# Mutating a minibinder against FlgA

The binder covered a largely hydrophobic patch of β-strands and their adjoining loops on FlgA, the flagellar basal body P-ring formation chaperone from Methylovirgula. All structures and outcomes here came from prediction, and no binding was measured.

Target sequence: MSFESQRASARRKNRRRLAAPVLFMALVAAPAYAGNVLPVPSVTIYPGDVIKPNWIVEHDFGSGGPMRGAAIDTPTALIGKVARHTLLPGLPISANAVGEPRLIVDGQKVRVIFEQDGLIIETYAAALQAGGAGDVISIRNLDSGVTISGTVQSDGTVRVGG

Starting binder, 80 residues: MRRRRRRLLEERLLRFAFTDPDTDELVYVEATVYFSPDVDYTEEELEELFGNGAQQLFGGDGPIEEPTLSELRRRLRRRR

Computed backbone of the complex, before any changes:
């Protein structure tokens, strides 16, 4: 009986209201997903996994679901993200449980960029931790031995300062 | 966008010198530097920018090697 309330349109069908002049009332039925329909895993998703579309299903929690805003409510906000910890089947997924795919692995030689007022300085360093876009990671300049922090960019470079 | 225009920038391989805090030896680090053709840098601005860059990239306030800074100023003027 899972979703026939939504597609029940198809059976109970006995849709006596099909000619109802209360078309206005029928339109009102749409705006509030009255239940808490939330994306949940259909399988266990492990830390580091990139979330695939077929691992996510929508589940109607009715009035007993999590508080509004406690969990991600759109499947597209999950698909393609990386699980930060184990995600169990049937449980709503919080925003803190997912992140961007990793672009840099520990030990990788990365291009490091400082930019200010139209001056750009580029050098190379070794990443000391993995990270994806937006993550702040430690990097070490192999010539000076100095460890600094920088922000991973979507193109795989690391920006410092700024 | 601006990455494509990097080929229009004057680019230089510059050497930054730092004192290694553990060994007290000079360490040289080479870096590629790009300059915007649309900015007329003063000597004071260049010193500040390179100081900030050295701090952020190498963790120190290392000096720019003298010939390198003189070459930089000469090339920026020649650009005009």

The binder's second strand paired with target I120 and E122 through backbone hydrogen bonds, while its second helix lay across target F114, L119 and I121. Each variant was compared with the reference, the best design up to that point. Mutated positions below belong to the binder, and the residues they touched belong to the target.

## E to I at position 30, L to F at position 57

E30 grazed T123, and L57 sat against V112, F114, I121 and V160. Computed binding dropped sharply, and the variant had no reliable pose. A rigid ring may have crowded the hydrophobic site, although either mutation could have been responsible.

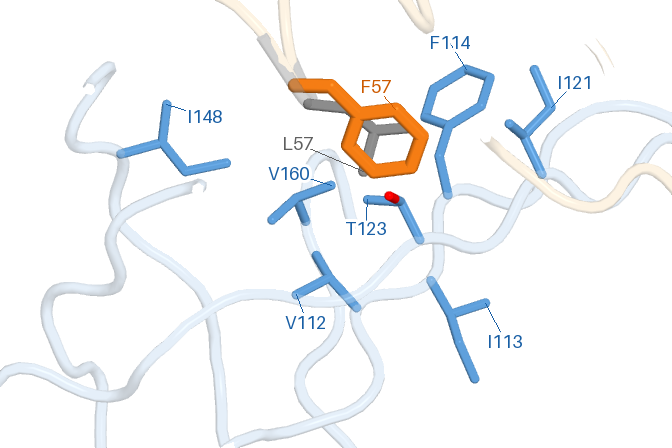
L to F at position 57 near target V112, F114, I121 and V160, with the old side chain gray, the new one orange and target residues blue. Only one of the repeated predictions is pictured each time, with dashes for its possible hydrogen bonds; the description keeps to bonds found in a majority of the models.

## Y to P at position 28, Q to H at position 56

Y28 brushed D143. Q56 lay against F114, V160 and G161, hydrogen-bonding to the G161 backbone. The variant scored about level with the reference and was not kept. P28 still brushed D143, and H56 retained the packing without the hydrogen bond, suggesting that this bond was dispensable.

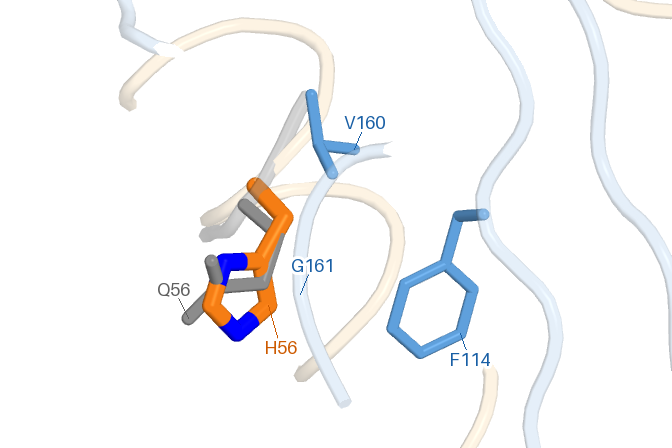
Q to H at position 56, with target F114, V160 and G161.

## F to Y at position 16, G to V at position 53

F16 rested on I121, while G53 lightly touched F114 and I121. This variant was predicted to bind far more weakly, and its placement was uncertain. Valine may have wedged the helix away, or the tyrosine hydroxyl may have suited its nonpolar surroundings poorly.

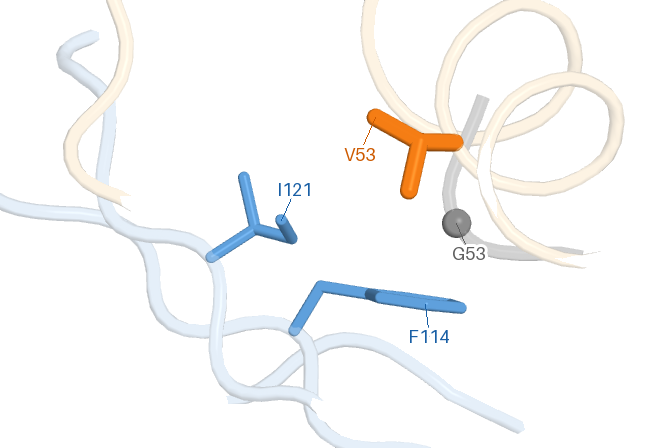
G to V at position 53, with target F114 and I121.

## V to W at position 39, L to K at position 57

V39 only skimmed D117, whereas L57 occupied the hydrophobic site. The pair was far inferior by the score and gave no dependable complex. Burying lysine's charge would plausibly be costly, though the bulky tryptophan could also have interfered.

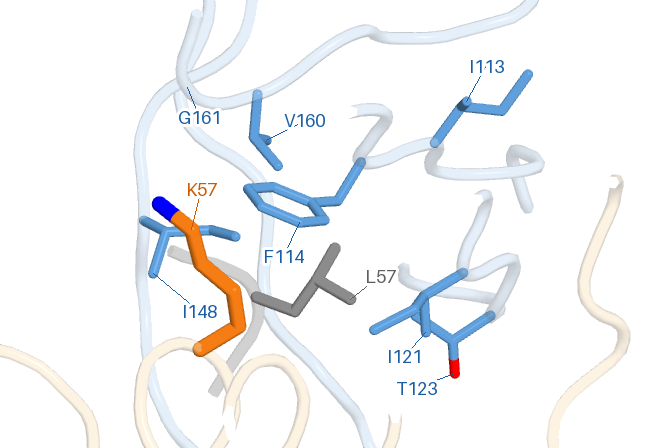
L to K at position 57, laid onto the earlier design's pose, near target F114, I121 and V160.

## E to Q at position 30, Q to V at position 56

E30 lay just within reach of T123, and Q56 covered F114, V160 and G161. The variant scored far below the reference, with no trustworthy pose. Valine is short and a poor helix former, which might have mattered, but its effect was not separated from the lost charge at position 30.

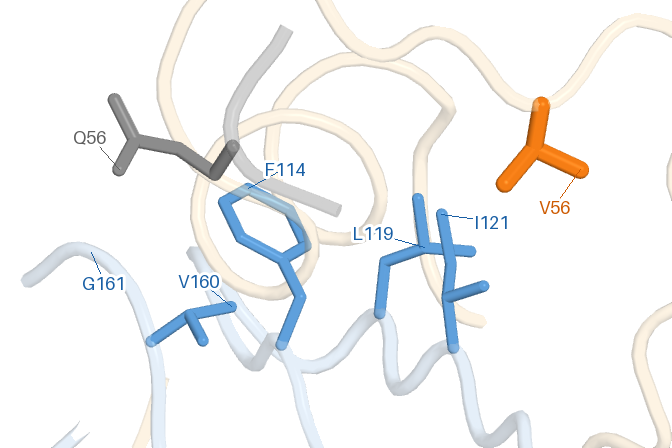
Q to V at position 56, laid onto the earlier design's pose, near target F114, V160 and G161.

## Y to H at position 34, L to I at position 57

Y34 paired with the I120 backbone and leaned on I120 and E122, while L57 reached V112, F114, I121 and V160. Computed binding went down steeply. H34 kept its contacts and added a hydrogen bond to E122. I57 gained T123 but lost V112 and V160, so branching near the backbone perhaps fitted this site badly.

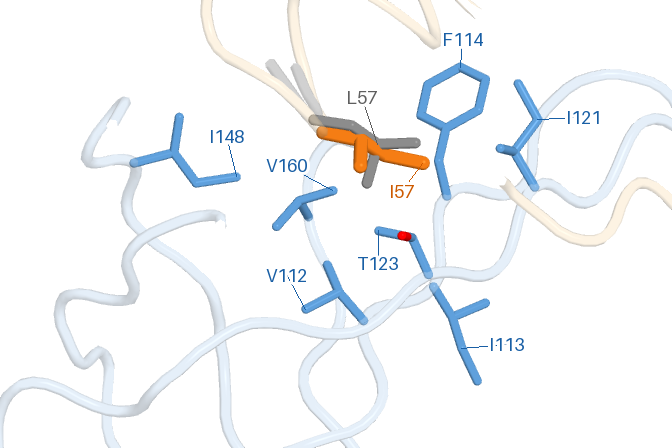
L to I at position 57, with target V112, F114, I121, T123 and V160.

## Y to P at position 28, L to I at position 49

Y28 made slight contact with D143, and L49 lay on Q116, D117 and L119. The variant was predicted to bind more tightly and became the reference, carrying both mutations forward.

The new residues kept the same partners. Elsewhere, binder E30 gained a backbone hydrogen bond to D143, Y34 bonded to E122 and Y41 settled against D117, while contacts with target G118 were lost. The binder may have shifted into a better fit, but neither mutation was tested alone.

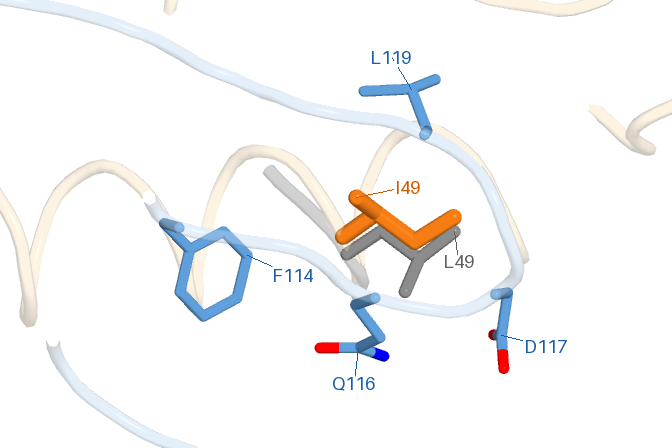
L to I at position 49, with target F114, Q116, D117 and L119.

## L to F at position 9, V to I at position 33

L9 grazed I120, and V33 contacted L119 and I121. Computed binding was essentially unchanged, so the reference stayed. F9 packed against I120 and I33 kept valine's partners, while binder Q56 lost its bond to G161. Extra hydrophobic bulk here apparently offered little.

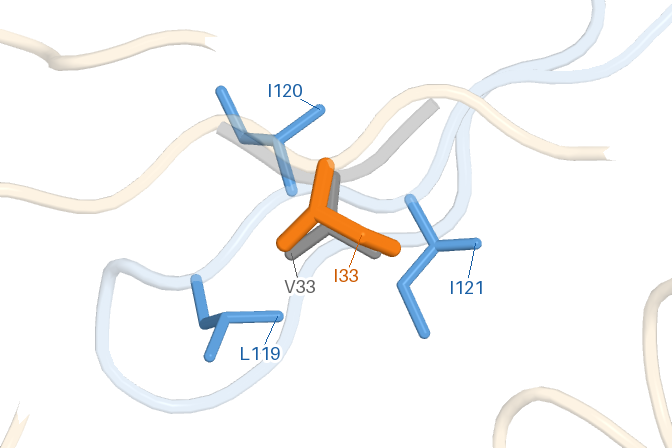
V to I at position 33, with target L119, I120 and I121.

## Q to H at position 56, L to M at position 57

Q56 still lay on F114, V160 and G161, bonding to the last. L57 by now touched T123 as well as V112, F114, I121 and V160. The variant scored above the reference and replaced it, with both mutations retained.

H56 contacted F114 and G161, while M57 gave up V160 and added E122. Flexible, unbranched methionine may have followed the strand surface better. Histidine had appeared in an earlier neutral pair, which hinted at methionine as the contributor without establishing it.

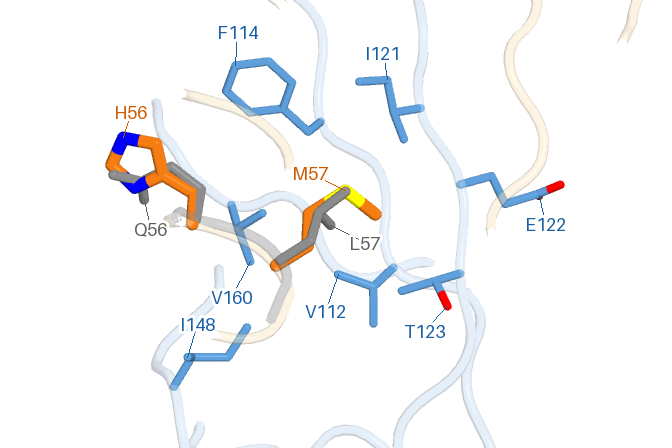
L to M at position 57 and Q to H at position 56, near target V112, F114, I121, E122 and T123.

## V to A at position 29, L to R at position 72

V29 rested against D143, and L72 had no lasting target contact. The variant was inferior by the score. A29 still touched D143, and R72 remained off the interface. Alanine's weaker strand preference could have contributed, but the contacts gave no clear explanation.

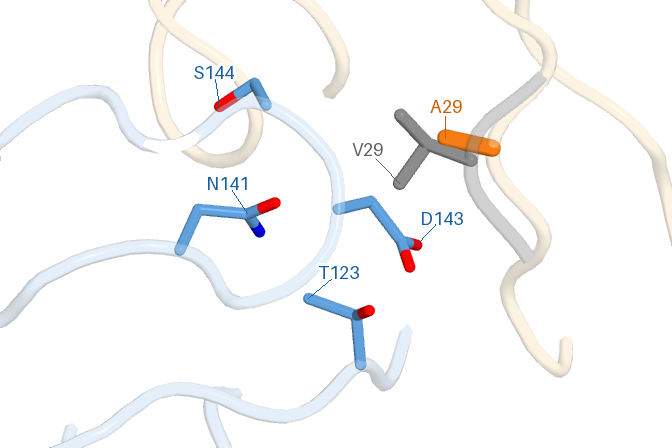
V to A at position 29, with target T123, N141, D143 and S144.

## I to M at position 49, G to A at position 53

I49 covered Q116, D117 and L119, and G53 barely met F114 and I121. Predicted binding became much weaker. M49 lost D117, A53 pressed on F114, and the hydrogen bonds from binder Y34 to E122 and binder F58 to S144 disappeared. The helix may have been displaced.

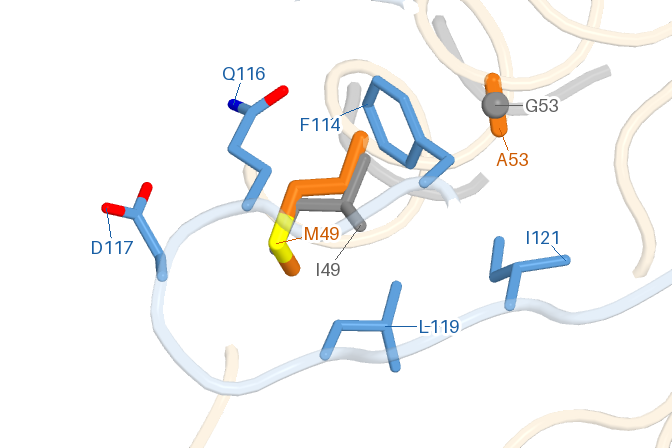
I to M at position 49 and G to A at position 53, with target F114, Q116, D117, L119 and I121.

## R to A at position 4, G to A at position 53

R4 had no persistent contact, while G53 lay close to F114 and I121. The variant scored far below the reference. A4 stayed clear of the target, and A53 packed on F114. Together with the earlier alanine and valine variants, this suggested that even a methyl group was too large at position 53.

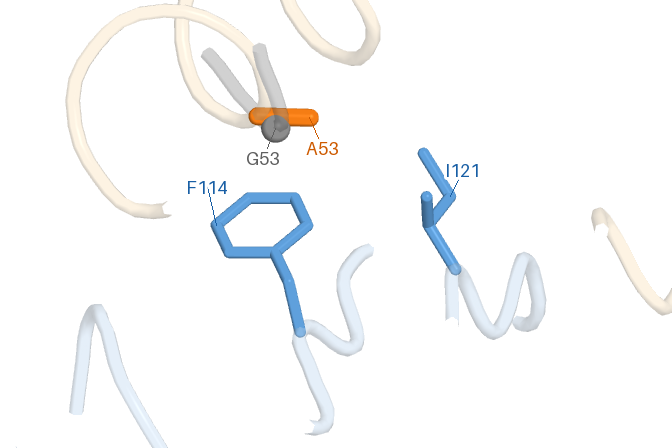
G to A at position 53, with target F114 and I121.

## M to V at position 1, E to Q at position 30

M1 made no stable contact, and E30 formed backbone hydrogen bonds with T123 and D143. Computed binding fell a long way. V1 remained uninvolved and Q30 preserved both bonds, although binder F58 lost its bond to S144. These contacts hardly explained so large a drop. Every replacement of E30 had accompanied a loss, so its charge may have mattered.

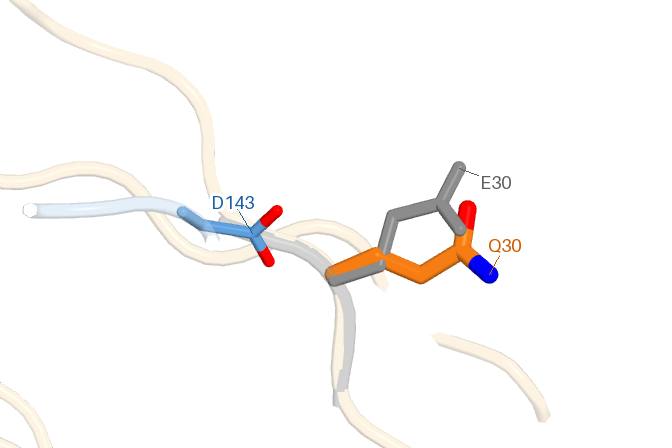
E to Q at position 30, with target D143.

## L to R at position 46, N to L at position 52

L46 brushed L119, while N52 lay on F114 and hydrogen-bonded to Q116. The variant was predicted to bind much more weakly, with no credible pose. Leucine could not supply that hydrogen bond, and arginine brought charge near a hydrophobic surface, so either could have been costly.

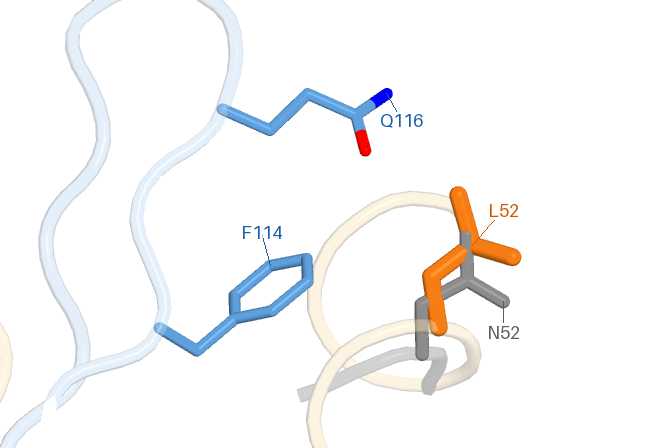
N to L at position 52, with target F114 and Q116.

## Y to F at position 41, N to D at position 52

Y41 bonded to the D117 backbone and packed against D117 and L119. N52 contacted F114 and Q116. The pair was far inferior by the score, leaving the pose unresolved. Phenylalanine lacks the hydroxyl and aspartate lacks the amide donor, so lost hydrogen bonds were a plausible cause.

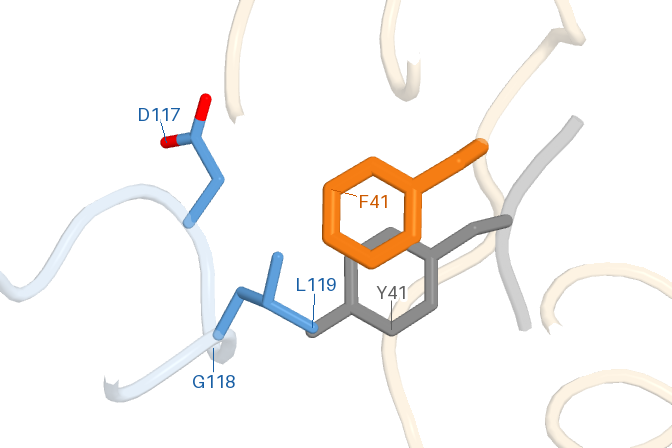
Y to F at position 41, with target D117, G118 and L119.

## F to L at position 16, F to L at position 18

F16 touched I121, and F18 covered S144 and V146. Computed binding went down greatly. Neither leucine held a steady target contact, probably because the smaller side chains lacked the reach of the rings.

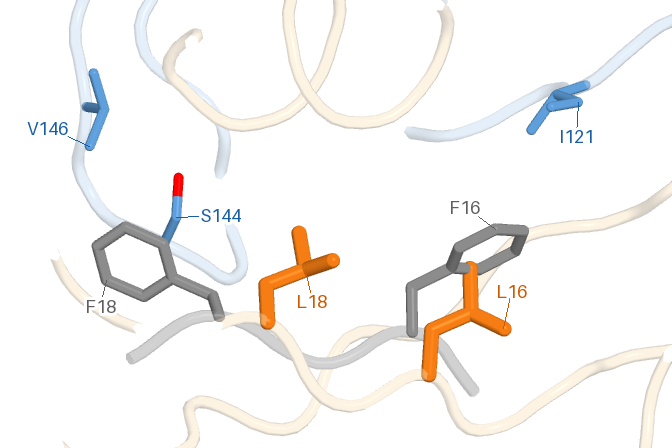
F to L at positions 16 and 18, with target I121, S144 and V146.

## Y to W at position 34, Y to S at position 41

Y34 packed on and hydrogen-bonded to I120 and E122, while Y41 engaged D117 and L119. The variant scored far lower and could not be placed with confidence. Serine was probably too short to substitute for tyrosine, and tryptophan may have fitted the strand edge poorly.

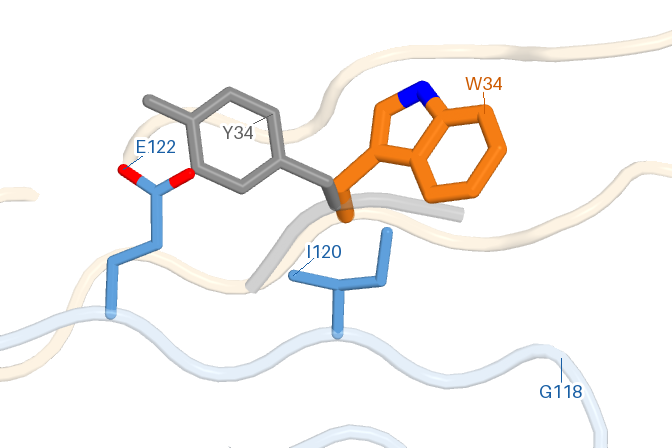
Y to W at position 34, with target G118, I120 and E122.

## The best design and what FlgA favored

The best design carried Y to P at position 28, L to I at position 49, Q to H at position 56 and L to M at position 57. It scored far above the start, and its modelled interface was confident.

Final binder: MRRRRRRLLEERLLRFAFTDPDTDELVPVEATVYFSPDVDYTEEELEEIFGNGAQHMFGGDGPIEEPTLSELRRRLRRRR

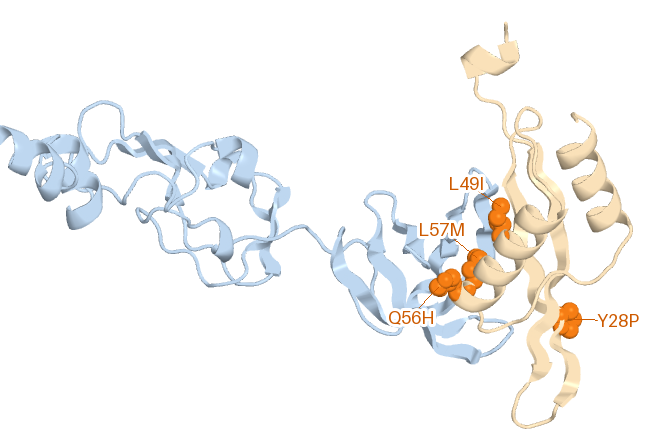
The final complex, with the target pale blue, the binder pale orange and side chains that differ from the start as orange spheres.

The predictions favored a binder strand paired with target I120 and E122 through positions 34 and 32, beside a close-lying helix. On that helix, they favored flexible, nonpolar M57 over target V112, F114 and I121, I49 on target L119, and H56 against target F114, with glycine leaving room at position 53. Binder F16 and F18 supplied aromatic reach to target I121 and V146. Binder Y34, Y41 and N52 combined packing with hydrogen bonds to target E122, D117 and Q116, respectively.

Because mutations came in pairs, individual assignments remained inferences. The predictions argued against any side chain at position 53, an aromatic, β-branched or charged residue at 57, smaller residues at 16 and 18, and replacing E30, Y34, Y41 or N52.